The target is a bacterial oxidoreductase FAD/NAD(P)-binding domain-containing protein, or possibly one domain of it, with the sequence: MTAGLPFLFVASGTGISPFHSFVKQYEGLDYQVLHGVRLAEESYEREEYESGRYIACTSQDEKGDFHGRVTDYLIANPVNSDTLCYLCGNCDMIHDVFDILEKQGVKSENILTEVYF

The starting design is a helical minibinder of 89 residues: SQEERNLEVLEGLILILYFQFQHKGSDSEVVRERMRDKFKRAIYFYFEDNGLPYDEKKAERGFEILARAVKNNEPLEDFLREIVEVIQQ

In silico complex, binder last:
Amino acid sequence: MTAGLPFLFVASGTGISPFHSFVKQYEGLDYQVLHGVRLAEESYEREEYESGRYIACTSQDEKGDFHGRVTDYLIANPVNSDTLCYLCGNCDMIHDVFDILEKQGVKSENILTEVYF
Amino acid sequence: SQEERNLEVLEGLILILYFQFQHKGSDSEVVRERMRDKFKRAIYFYFEDNGLPYDEKKAERGFEILARAVKNNEPLEDFLREIVEVIQQ
């Protein structure tokens, strides 16, 4: 099993929906979820994740875990180049996060994406 | 070792693909073909990273195992082991 490698899940809006099943079915997974939303109340799935493994990046209020966009968080908190990444959401978020991750040393073949409209 | 790391990467990518496939709906032919392409790409890079020629037949067999596992909601460790065994024959 791959328990030694870290996973980064990045979502905007409803793009978070596939991550819940993954983290529930694989106990002991070394993961971090970054969820970009406008307002803190849009992060209603927070309780489904282990404490400290979910960061709500709220761009339009200060009530979330991090005030800003997921891209701002990643610039401030770089990931290990061996991280396996899954990006789900709008095209602009995916494009910007993909570019940041590559600049941090993550190989493009280790980044999977899914566009949600 | 590098070989162990390459396998860990492949297994992690297969897990991401499993949950993506499960979420998108395994009964859709469009989804199935997209997942097949992504899976074969992951296998291609695994062979390349190990300095081995790509074996499309093993990749296809591995994908059929993944698709079956999604449809049947099979235990993660069981289908991963089965796929790895096929890929490493």

The site on the target centres on nonpolar and aromatic side chains: F7, L84, Y86 and L112 on strands, P18 and F22 on a helix, and Y26 on a loop. Around them lie polar residues, including the acidic D82, E109 and E114. The binder lays its first helix across this surface, flanked by its second and fourth. Nothing here was tested at the bench, and all structures and effects on binding are computed. Each candidate is made from the current lead, the best design up to that point, and compared with it.

Q20I/H23F leaves the design a stronger predicted binder and becomes the current lead. Both swaps lie in the first helix. Q20 hydrogen-bonded to target Y86 and E114, whereas I20 simply rests against Y86. F23 gives up the histidine's hydrogen bonds to target S17 and Y116 but still covers S17 and P18. Nonpolar contact seems to outweigh the lost bonds, although neither swap can be credited alone.

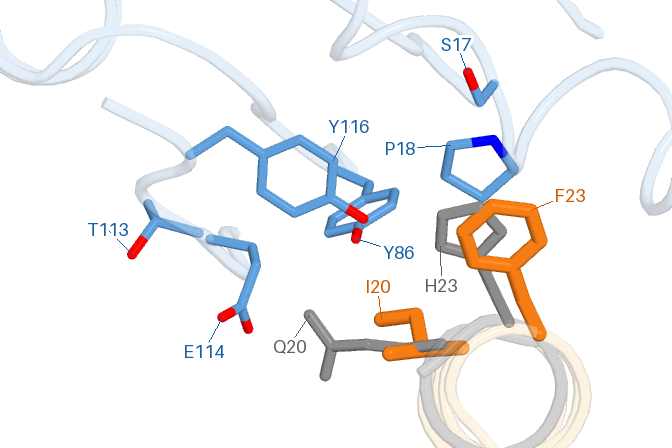
Q20I/H23F beside target S17, P18, Y86, E114 and Y116, with old side chains gray, new ones orange and target residues blue. Dashes in these pictures mark polar contacts in a single prediction; only those that persist from model to model count as bonds in the text.

Under L13I/F23Y, predicted binding is essentially unaffected, and the lead stands. In the first helix, I13 keeps the leucine's contact with target L112 but loses L84 and N110. Y23 covers target S17 and P18 as phenylalanine did, suggesting that the ring matters more than the added hydroxyl.

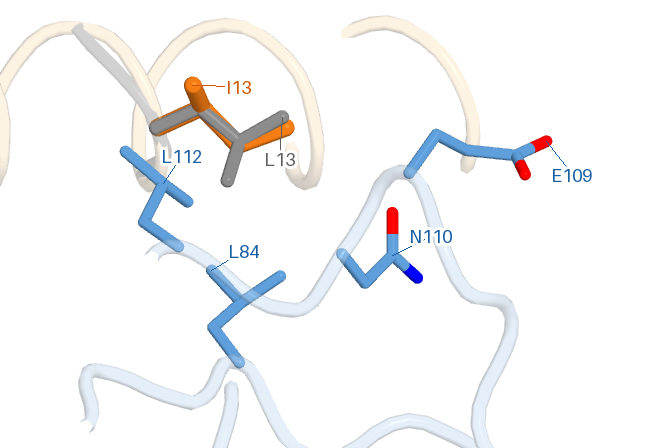
L13I near target L84, N110 and L112.

With I16R/F19L, predicted affinity falls far below the lead's, and the binder can no longer be placed reliably. I16 sat among target F7, F22, Y86 and L112, while F19 met target F22, Q25 and Y26. Burying an arginine's charge in that hydrophobic cluster is a likely cause, though the smaller leucine may contribute.

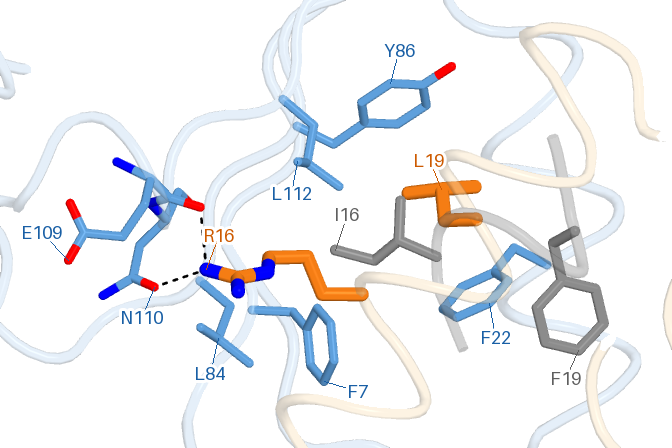
I16R/F19L with target F7, F22, Y86 and L112.

E11I leaves the design a far weaker predicted binder, with an uncertain position on the target. E11, in the first helix, only grazed target M1, so its contacts do not explain the loss.

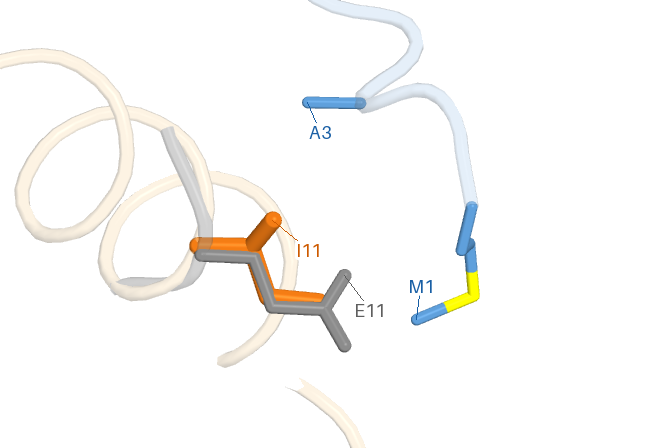
E11I laid onto the earlier design's pose, near target M1 and A3.

Under F23H/F45N, modelled binding is far worse, and no dependable complex emerges. The swaps remove the ring over target S17 and P18 and the second-helix ring against target E109. The starting design tolerated H23, which casts suspicion on F45N, but the two effects are not separated.

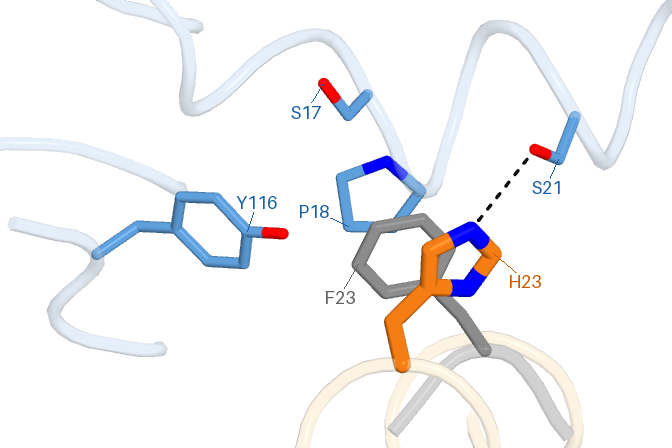
F23H beside target S17, P18 and Y116.

For I20L/D49H, predicted affinity is diminished relative to the lead. L20 still touches target Y86. In the second helix, H49 replaces a like-charge approach to target E109 with a hydrogen bond and close contact. These changes look harmless or helpful and do not account for the decline.

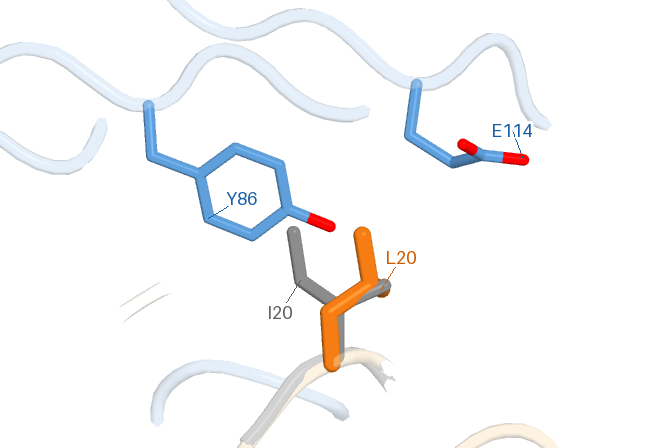
I20L beside target Y86 and E114.

Q22K/L80K leaves the design a much weaker predicted binder, without a trustworthy pose. Binder Q22, in the first helix, hydrogen-bonded to target Q25, while L80, in the fourth, only brushed target M1. Losing that bond may matter, or a lysine at 80 may unsettle the binder's own fold.

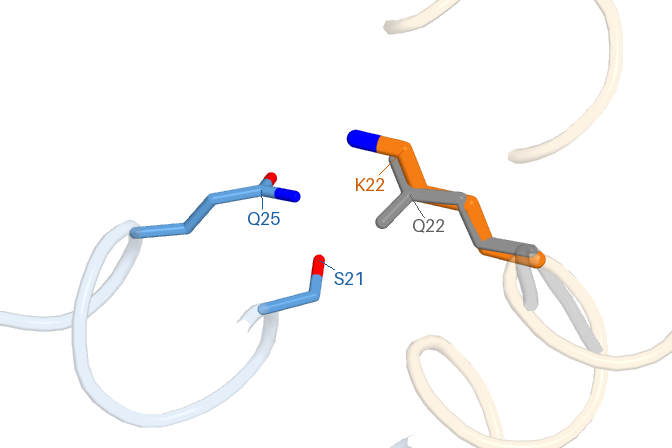
Q22K laid onto the earlier design's pose, near target S21 and Q25.

Under R5H/I16L, predicted binding is better, and this candidate becomes the lead. Early in the first helix, R5 touched target L5 and formed a salt bridge with D82, whereas H5 just lies against D82. L16 keeps target F22, Y86 and L112 but loses F7, and binder I20 now reaches target F22. Leucine's ease in forming helices could help, but the gain belongs to the pair.

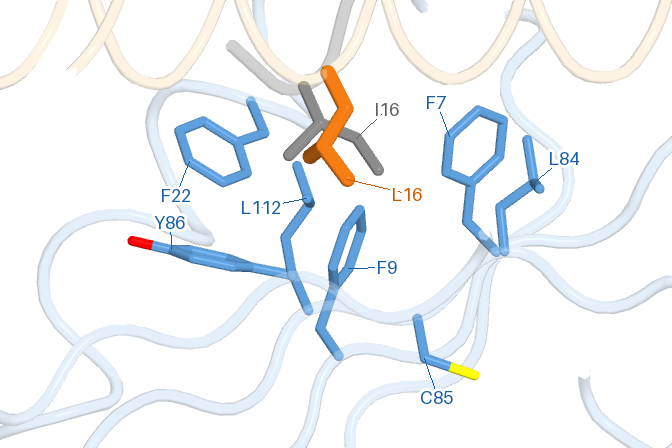
I16L among target F7, F22, Y86 and L112.

With F19M, predicted affinity improves over the lead, and the swap is carried forward. F19 lay against target F22 and Q25, while M19 meets F22 and Y26. Binder L15 and L16 both gain target F7, although L16 loses F22. The flexible methionine probably fits between the aromatic rings in a way that lets neighbouring side chains settle.

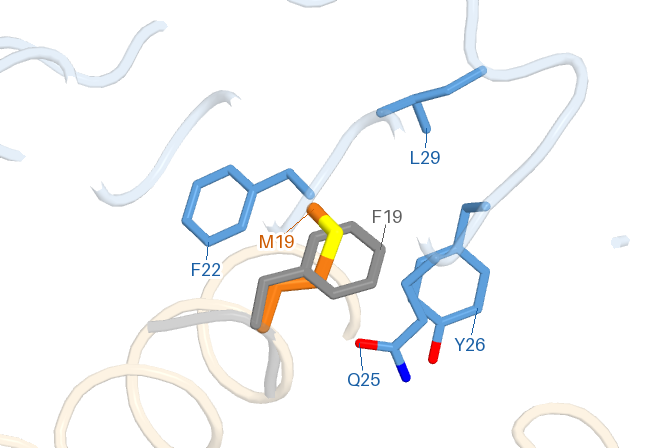
F19M beside target F22, Q25 and Y26.

L13M/D49E leaves the design an equally good binder by prediction, so the lead is unchanged. M13 contacts target L84 and L112, where the leucine had become marginal. E49 gains a salt bridge with target K107 but stays close to the like charge of E109. The added contacts bring no evident net benefit.

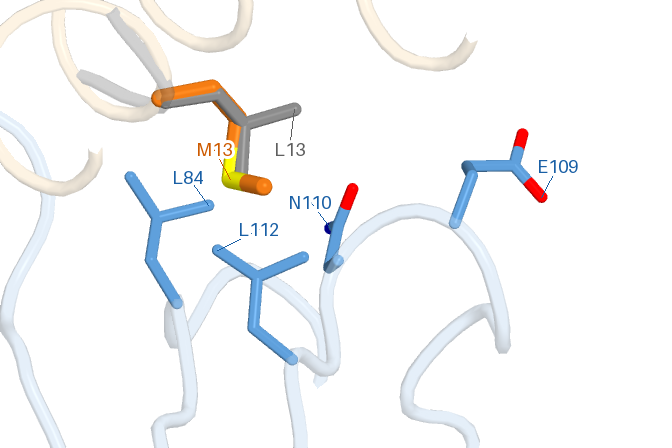
L13M near target L84, N110 and L112.

Under M19I/L76F, computed binding is worse. I19 still meets target F22 and Y26, but binder L15 loses target F7 and binder L16 loses Y86. In the fourth helix, F76 only skims target Y26, against which the leucine rested. Either the branched isoleucine or the bulky ring could be disturbing the fit.

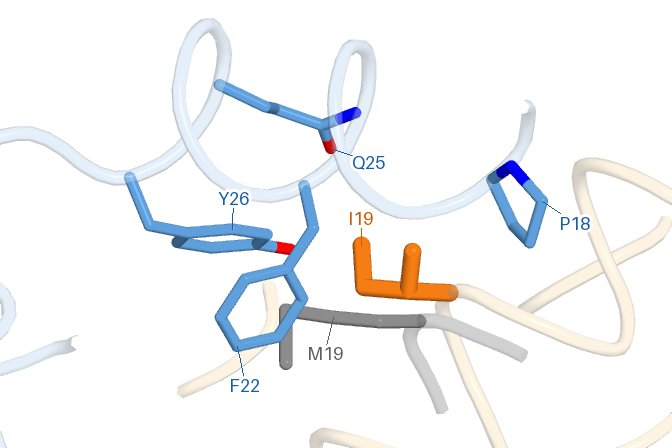
M19I beside target F22 and Y26.

With R34H, predicted affinity is retained and the lead stays. This second-helix position trades a salt bridge with target E114 for a hydrogen bond to it, so a full positive charge appears unnecessary.

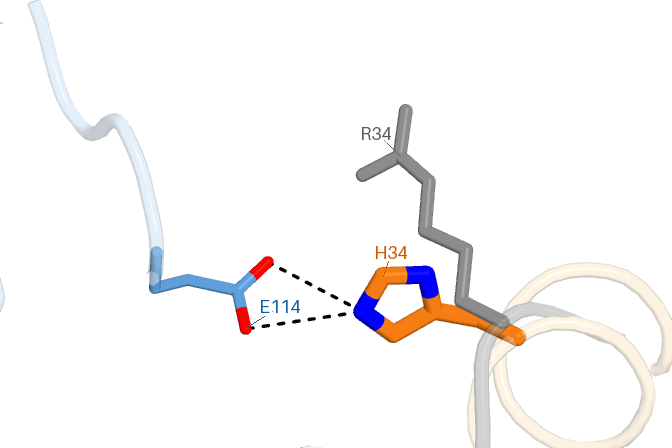
R34H beside target E114.

E11P/K24Y leaves the design a weaker predicted binder. P11 has no lasting contact, where the glutamate grazed target T2. Y24 abandons the salt bridge with target E114 to touch and hydrogen-bond with Y116. Binder H5 and E8 also lose target D82 and L5, respectively, which would fit a proline distorting the first helix.

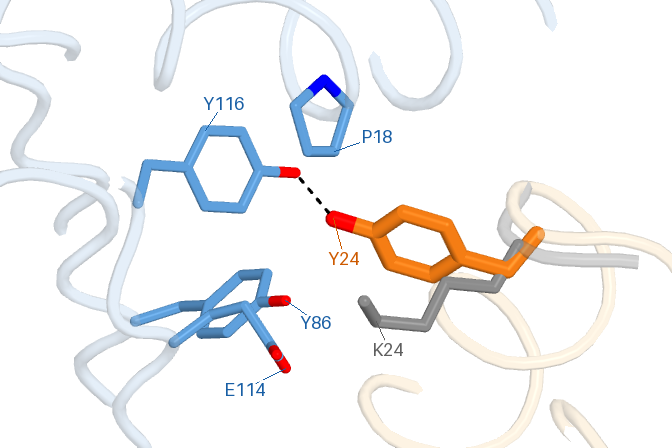
K24Y near target E114 and Y116.

Under E8R/R41D, modelled binding is about the same, and neither swap is kept. R8, in the first helix, retains target L5 but loses A3. In the second helix, D41 drops the arginine's hydrogen bond to the target's S108 backbone, and K38 loses its bond to the T113 backbone. These peripheral bonds seem to contribute little.

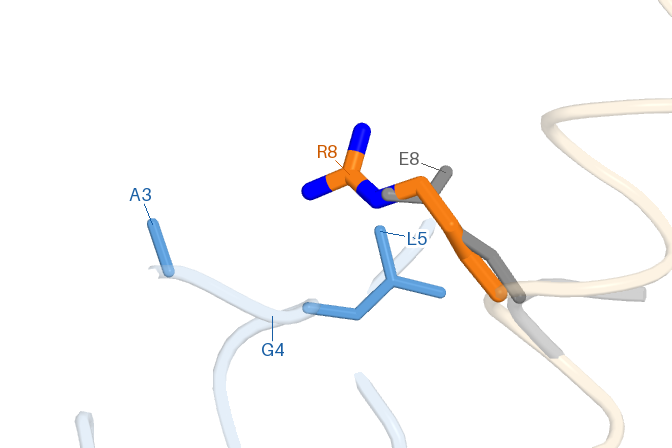
E8R near target A3, G4 and L5.

For K24E, predicted affinity holds at the level of the lead, which remains in place. The salt bridge with target E114 becomes a like-charge pairing, while binder F23 gains target S21. Tolerance of a charge reversal suggests that the bridge is worth little, perhaps because water screens it.

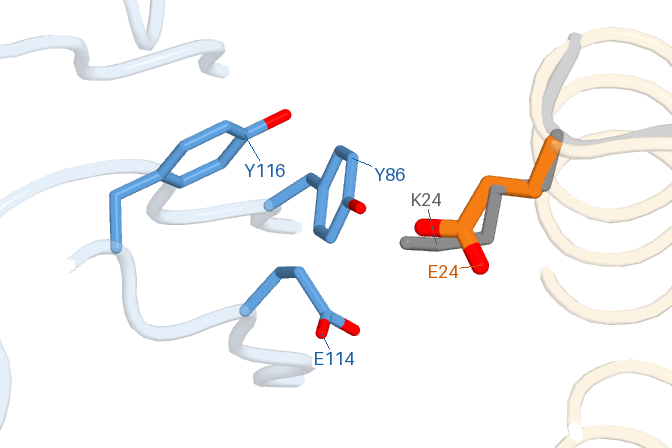
K24E beside target E114.

M19I/E77F leaves the design a far weaker predicted binder. I19 keeps target F22 but loses Y26, while F77, in the fourth helix, lies against target M1, which the glutamate hardly reached. Both candidates carrying M19I fare badly, implicating the isoleucine, although it is never tested alone.

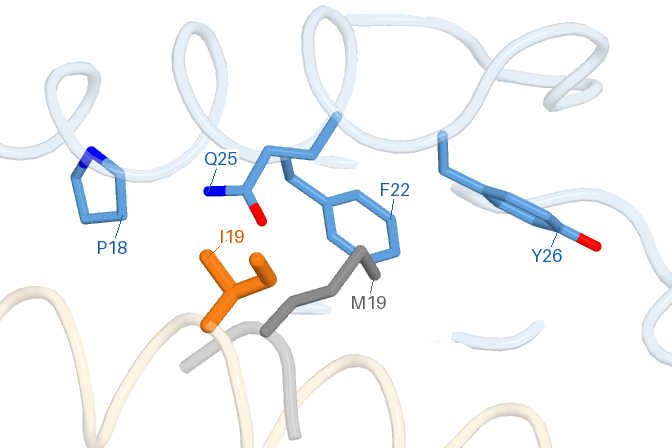
M19I with target P18, F22, Q25 and Y26.

Under R41K, predicted binding is unaffected, and the lead keeps its arginine. The lysine makes no persistent target contact, again suggesting that the hydrogen bond to the target's S108 backbone is dispensable.

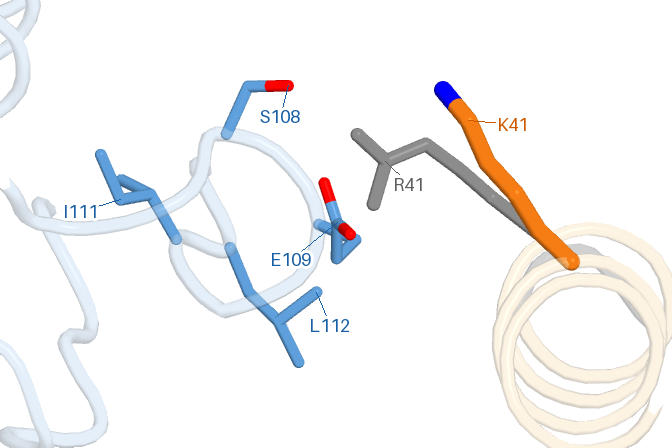
R41K near target S108 and E109.

With R34Y, computed affinity is retained without displacing the lead. Like histidine, tyrosine replaces the salt bridge to target E114 with a hydrogen bond, and binder L16 loses target F7 at no evident cost. Quite different polar side chains appear to serve at position 34.

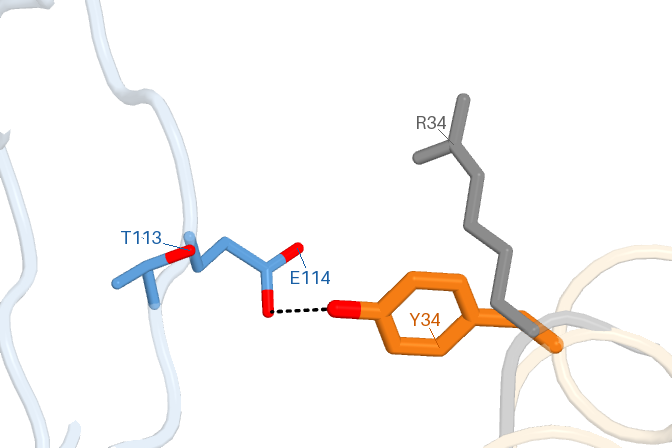
R34Y beside target T113 and E114.

The best design overall carries R5H/I16L/F19M/Q20I/H23F. It is predicted to bind far better than the start, through a confidently modelled interface, and its sequence is: SQEEHNLEVLEGLILLLYMIFQFKGSDSEVVRERMRDKFKRAIYFYFEDNGLPYDEKKAERGFEILARAVKNNEPLEDFLREIVEVIQQ

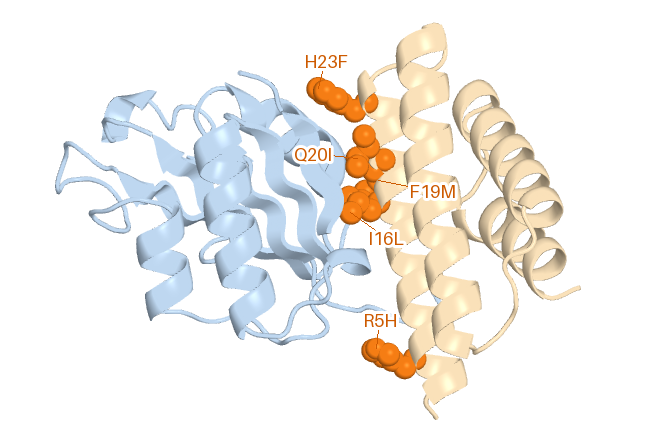
The whole final complex, with the target pale blue, the binder pale orange and side chains that differ from the start as orange spheres.

The predictions favor a continuous nonpolar face on the binder's first helix. Binder L15, L16 and L17 cover target F7, Y26, Y86 and L112, a flexible methionine at 19 meets target F22 and Y26, isoleucine at 20 meets target F22 and Y86, and an aromatic ring at 23 covers target P18. Of the accepted swaps, only F19M is shown to help by itself. Around this face, the predictions support keeping binder H5 against target D82, Q22 bonded to target Q25, F45 against target E109 and L76 against target Y26, though each was changed only in a pair.

Binder positions 8, 13, 24, 34 and 41 are more permissive, and the individual salt bridges to target E114 appear expendable. The predictions argue against replacing binder E11 with isoleucine and, less directly, against a charge at 16, isoleucine at 19, proline within the first helix, and bulky or charged replacements at 76, 77 and 80. Above all, they favor well-fitted hydrophobic side chains at the centre of the site over additional polar bonds at its rim.